# Minibinder interface with ribosomal protein bL33m

The binder covers a surface made mostly of β-strands on bL33m, a protein of the large subunit of the mitochondrial ribosome. This surface mixes basic, polar and hydrophobic side chains, and the 82-residue binder meets it with four strands and a loop.

Target sequence: MFLTTVNLAAKAKSKYILVQLVSAAGTGYTANRVRLRLAEKLVMLKHDPIVNKHVLFHEKKKIRSV

Starting binder: HFSAEDFDLIFQNGDRNAIYRSKDYIASLDVYPVKNGYDAELEVVDKELELVGFTTIFLSKEEFRRLSMREIFERAIAALNQ

In silico complex, binder last:
């Protein structure tokens, strides 16, 4: 199925984005969260199962609008 | 109280993390290994991204192998509603 160019261009831009958070423990473990597009980059305390403790997770990149 | 059937999957990272969305809520599910099994953490936020629900459920190794991420989500929602 093919969407028309007009239909794609008419979609409203969401105020929400999905972002990747990365463990500050350096394990490579990641989690994802939705934040407001205009908000500051996320930092939050989350469990990292590789080190089995709660550590800071820092936003690394935007995945896409949602 | 939440109805799991109102939520659609909008992102899944393997068997570790899934994001679901309904008309009024966004739910984030994180599944990770713990001693003797797995924990599934569910965080539900509203449209302003304020926390409106949080729960953690335990899954045995056998349950984790058997259940889909959607089924785990449904269990977490059921636990949150209690």
């Amino acid at each position: 199925m093919f969407l028309t160019t007009v239909n794609l261009a008419a979609k409203a831009k969401s105020k929400y984005i999905l972002v990747q958070l990365v463990s500050a423990a350096g394990t490579g473990y990641t989690a994802n969260r939705v934040r407001l597009r205009l908000a500051e980059k996320l930092v939050m305390l989350k469990h990292d199962p590789i080190v089995n403790k709660h550590v800071l997770f820092h936003e690394k990149k935007k995945i896409r609008s949602v | 109280h939440f109805s799991a059937e109102d939520f659609d999957l909008i992102f899944q990272n393997g068997d570790r993390n899934a994001i679901y969305r309904s008309k009024d809520y966004i739910a984030s599910l994180d599944v990770y290994p713990v001693k003797n099994g797995y924990d599934a953490e569910l965080e539900v936020v509203d449209k302003e991204l304020e926390l409106v629900g949080f729960t953690t459920i335990f899954l045995s190794k056998e349950e984790f192998r058997r259940l889909s991420m959607r089924e785990i989500f449904e269990r977490a929602i059921a636990a949150l509603n209690q």

All structures and binding changes here are computational predictions, not observations. Each step makes one substitution in the reference, the best binder up to that point.

## The binder's strands and loop

Given E43L, the binder is predicted to bind worse. Its E43, on strand 4, forms a salt bridge with target R33, which leucine cannot do. The variant has no reliable pose, so losing that charge pair is only a plausible cause.

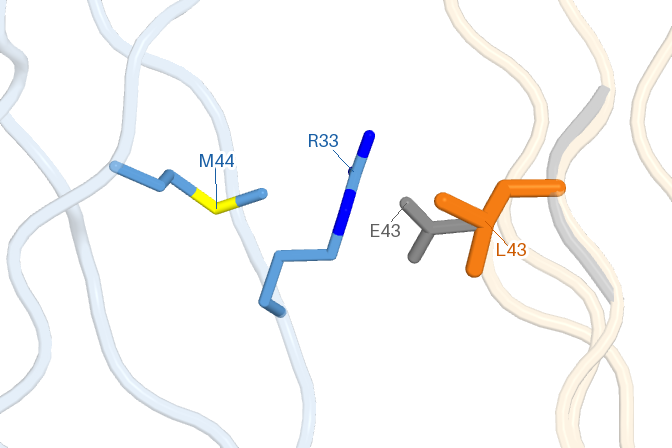
E43L overlaid on the earlier pose beside target R33 and M44, with the old side chain gray, the new one orange and target residues blue. Dashes in these pictures mark polar contacts in a single prediction; a bond that most other predictions lack is treated as absent in the text.

With I10Q, predicted affinity falls sharply. Binder I10, on strand 1, lies against target V66 and makes a backbone hydrogen bond to target R64. Polar glutamine probably suits the valine poorly, although its placement is uncertain.

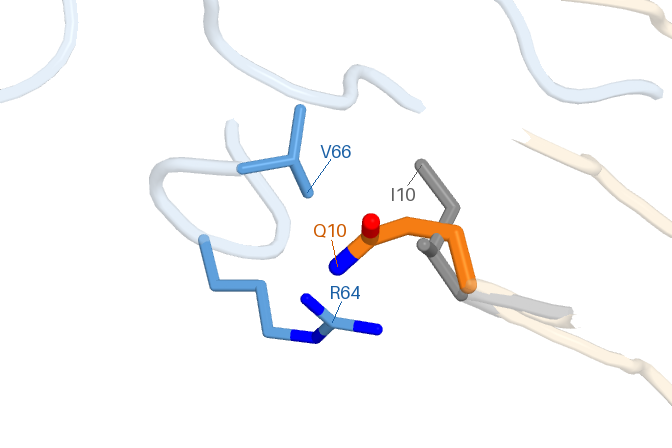
I10Q overlaid on the earlier pose, with target R64 and V66.

The modelled grip of the K47L variant tightens. Old and new loop residues both hydrogen-bond through the backbone to target Y16, while binder R21 trades a bond to the target's V66 backbone for contact with Y16. These changes do not clearly explain the gain. K47L enters the reference.

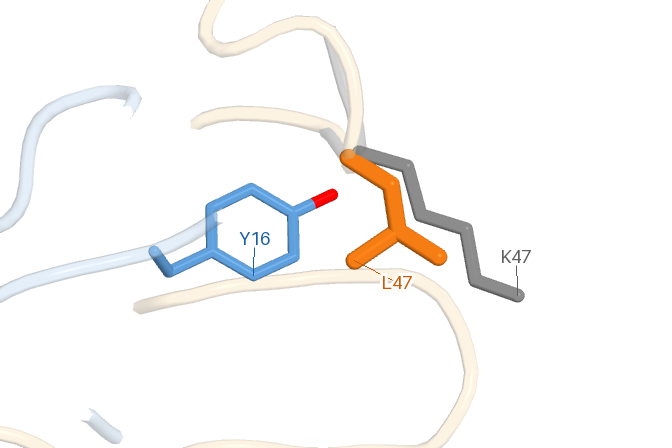
K47L beside target Y16.

The Y32Q variant is predicted to bind much more loosely. Binder Y32, on strand 3, rests against target H47 and P49, both good partners for an aromatic ring. Losing the ring may be the cause, but the variant cannot be positioned with confidence.

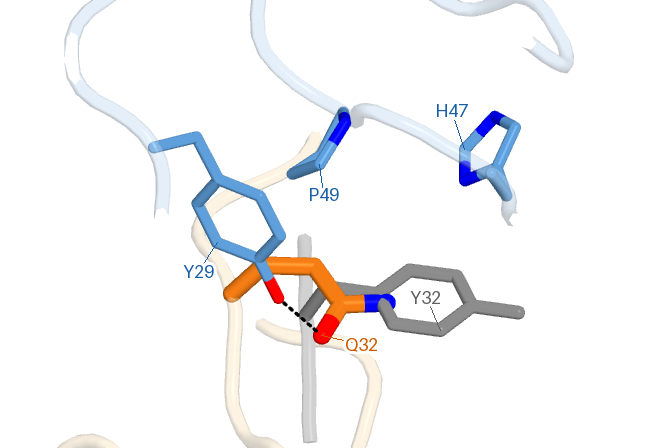
Y32Q with target Y29, H47 and P49.

## Around target R33 and N32

Once E43G is made, the binder is expected to grip far more loosely than the reference. Glycine gives up the salt bridge to target R33 and is also a poor strand former. No dependable pose emerges to distinguish these effects.

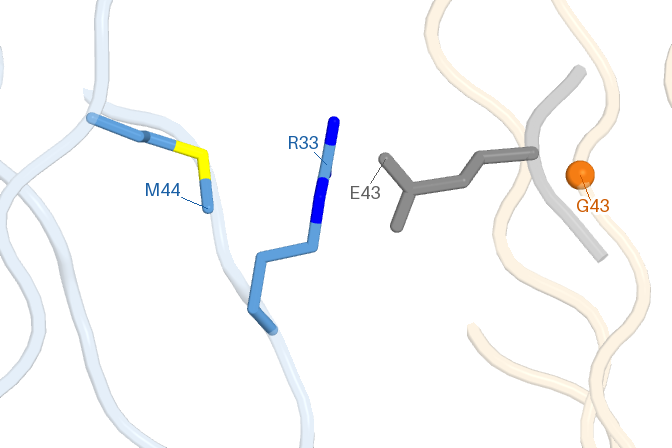
E43G near target R33 and M44.

Computed binding after E43Q is worse than that of the reference. Glutamine keeps roughly the shape of glutamate and hydrogen-bonds to target R33, but the salt bridge is gone. This suggests that the charge itself matters.

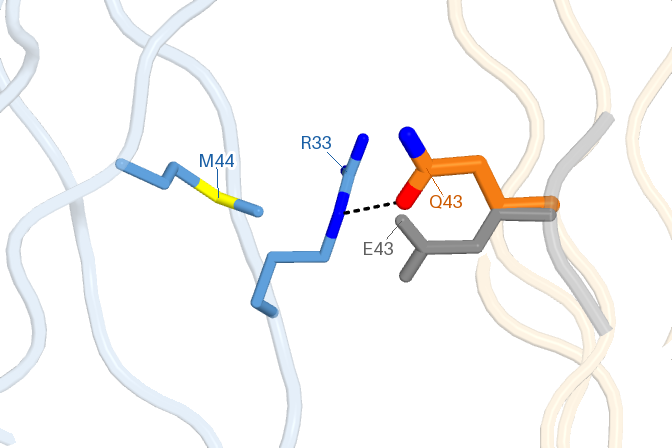
E43Q near target R33 and M44.

Given N17T, the binder is predicted to bind much worse. Binder N17, on strand 2, hydrogen-bonds to target N32, whereas threonine only grazes it. The shorter, branched side chain probably cannot put its polar group within reach.

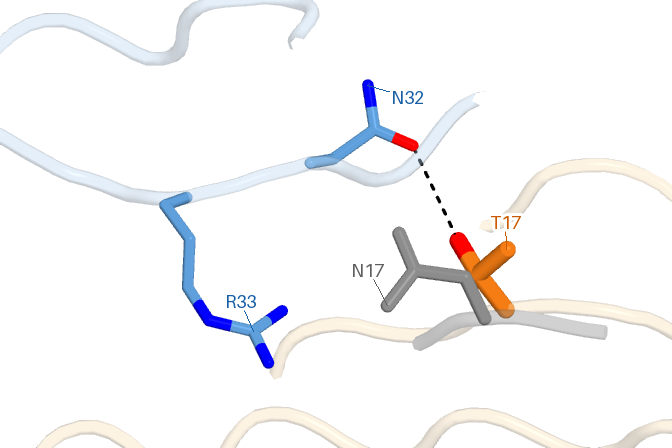
N17T with target N32 and R33.

With S28T, predicted affinity about matches the reference. Either small side chain on strand 3 sits against target R33. Elsewhere, binder I19 gains contact with target V34 and binder F11 loses target I63. The extra methyl brings no clear benefit, so serine stays.

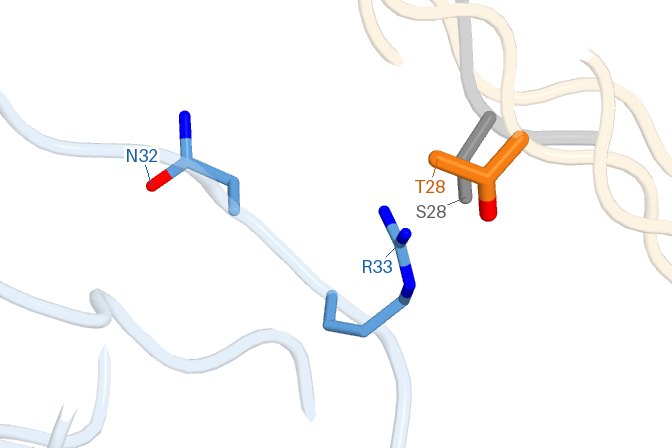
S28T with target N32 and R33.

The modelled grip of the N13D variant tightens greatly. Binder N13, on strand 1, only brushes target T30 and N32. Aspartate hydrogen-bonds to that N32, and binder F11 gains contact with target R64. A carboxylate is a strong acceptor, and its charge may also suit this basic target. N13D is carried forward.

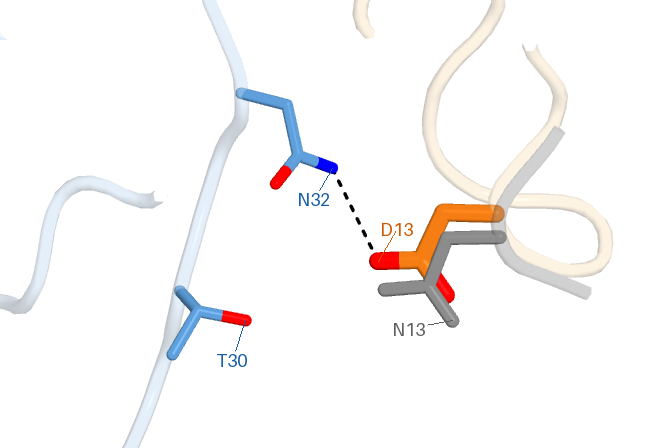
N13D with target T30 and N32.

## Target H47 and P49

The Y32K variant is predicted to bind more loosely. Lysine still lies against target H47 and P49 and even adds a hydrogen bond to the histidine. Binder I19 and L49 pick up target L18 and V34 respectively, while binder F11 loses target N32. As with glutamine, a flexible polar chain seems a poor replacement for the ring.

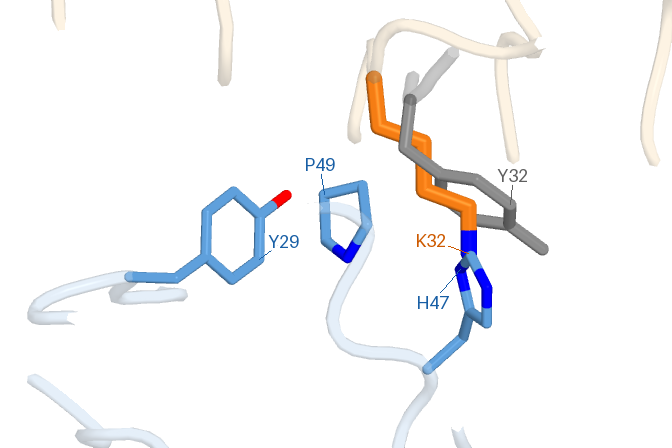
Y32K with target Y29, H47 and P49.

## Polar partners of target N32 and R33

Once D13Q is made, the binder is expected to grip far more loosely. Glutamine also hydrogen-bonds to target N32, so that bond alone does not explain the advantage of aspartate. Both neutral amides fare worse here, which points to the negative charge.

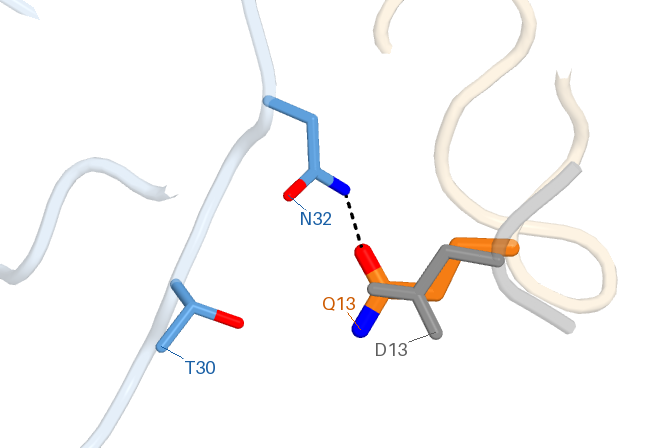
D13Q with target T30 and N32.

Computed binding after E43L, now made in the reference carrying L47 and D13, is far worse. Leucine hardly reaches target R33, and the salt bridge disappears. Binder D30 gains packing against target K46, while binder F11 loses target R64. A hydrocarbon apparently offers the arginine little in place of an acid.

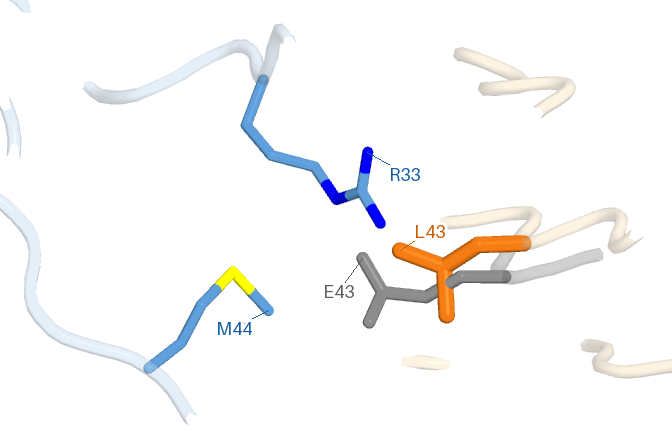
E43L near target R33 and M44.

## The patch around target Y16 and its neighbors

Given L49I, the binder is predicted to bind better. Binder L49, in the loop, nestles against target Y16, R35 and L36. Isoleucine keeps all three and adds target V34, suggesting that branching nearer the backbone fits this largely hydrophobic patch more closely. L49I joins the reference.

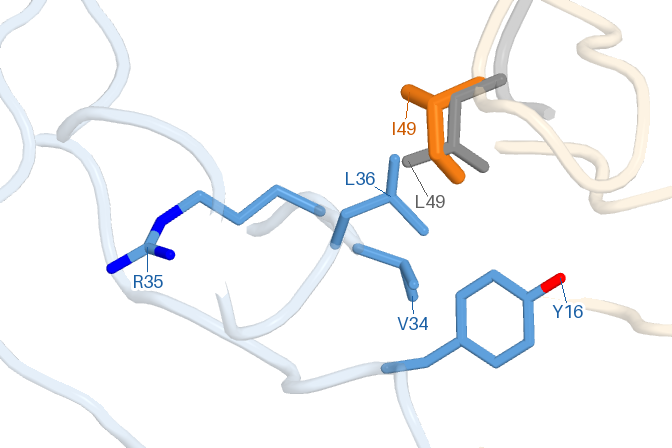
L49I with target Y16, V34, R35 and L36.

With E43R, predicted affinity decreases. The salt bridge gives way to a positive charge close to target R33, and binder D30 and F11 change contacts as they do with leucine. Repulsion may contribute, but what every replacement tried here lacks is the negative charge.

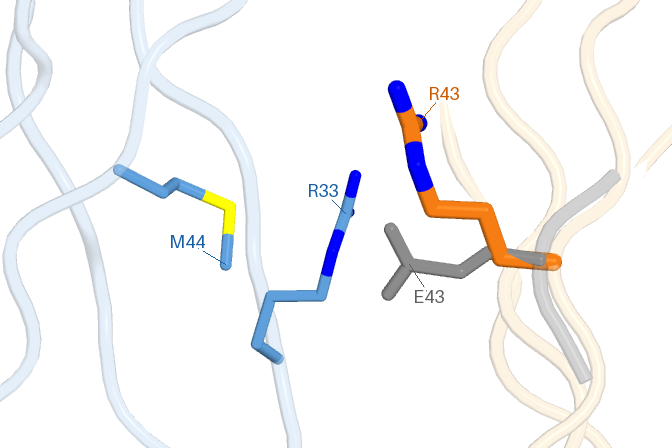
E43R near target R33 and M44.

The modelled grip of the R21V variant neither tightens nor loosens appreciably. Binder R21, on strand 2, touches target Y16, while valine finds no lasting partner, and binder F11 loses target R64. Those contacts seem to contribute little. The reference keeps arginine.

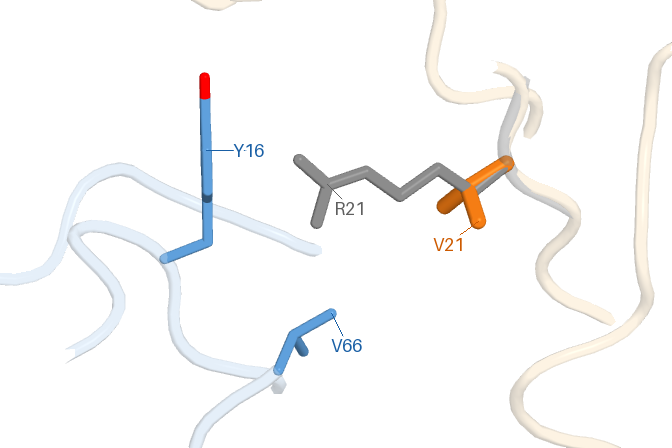
R21V with target Y16 and V66.

The I49F variant is predicted to bind more loosely. Phenylalanine touches the same target Y16, V34, R35 and L36, but other contacts suffer. Binder I26 no longer meets target Y16, binder L47 loses its backbone bond to that tyrosine, and binder F11 leaves target R64. The larger ring may push its neighbors out of place.

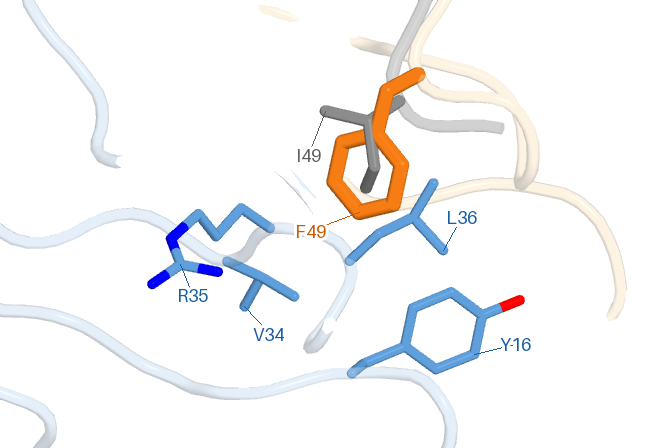
I49F with target Y16, V34, R35 and L36.

Once I49Y is made, the binder is expected to grip far more loosely. Tyrosine keeps target R35 but leaves Y16, V34 and L36 for L42 and M44. Binder L47 again loses its backbone bond, binder R16 its hydrogen bond to target T30, and binder F11 its contact with target I63. The patch seems to accommodate aromatic bulk poorly, especially with a hydroxyl attached.

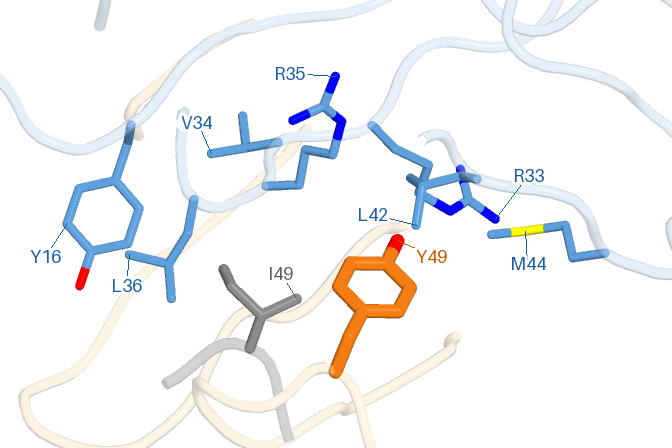
I49Y with target Y16, R33, V34, R35, L36, L42 and M44.

## The resulting complex

The best design combines N13D, K47L and L49I. It is predicted to bind far better than the starting binder, and its interface is modelled with confidence. In this complex binder L47 also packs against target Y16, and binder E48 forms a salt bridge with target K15.

Final binder: HFSAEDFDLIFQDGDRNAIYRSKDYIASLDVYPVKNGYDAELEVVDLEIELVGFTTIFLSKEEFRRLSMREIFERAIAALNQ

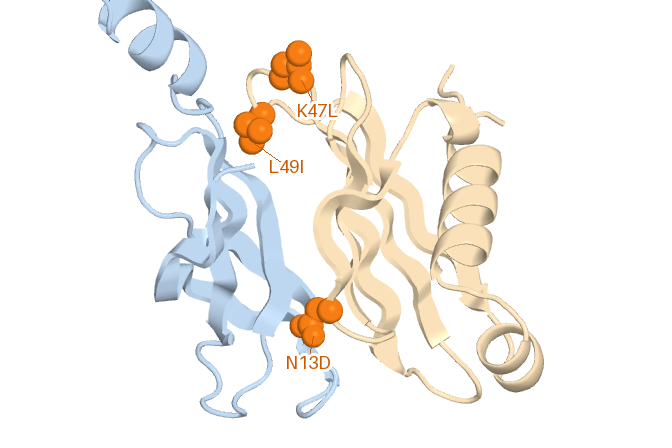
The whole final complex, with the target pale blue, the binder pale orange and side chains that differ from the start as orange spheres.

## What the target asks of a binder

The predictions favor acids at two binder positions: glutamate at 43, paired with target R33, and aspartate at 13, near target N32. Neutral amides fall short at both, even when they form a hydrogen bond. Asparagine at 17 is preferred over threonine as a partner for target N32.

They also favor nonpolar side chains of the appropriate shape: isoleucine at 10 against target V66, tyrosine at 32 against target H47 and P49, leucine at 47 beside target Y16, and isoleucine at 49 on target Y16, V34, R35 and L36. Binder positions 21 and 28 tolerate the one alternative tried at each. Binder F11 and D30 make hydrophobic contacts and salt bridges respectively, but neither is tested by substitution.

The changes the predictions disfavor are removing either acid, placing flexible polar chains at 10 or 32, and putting an aromatic ring at 49.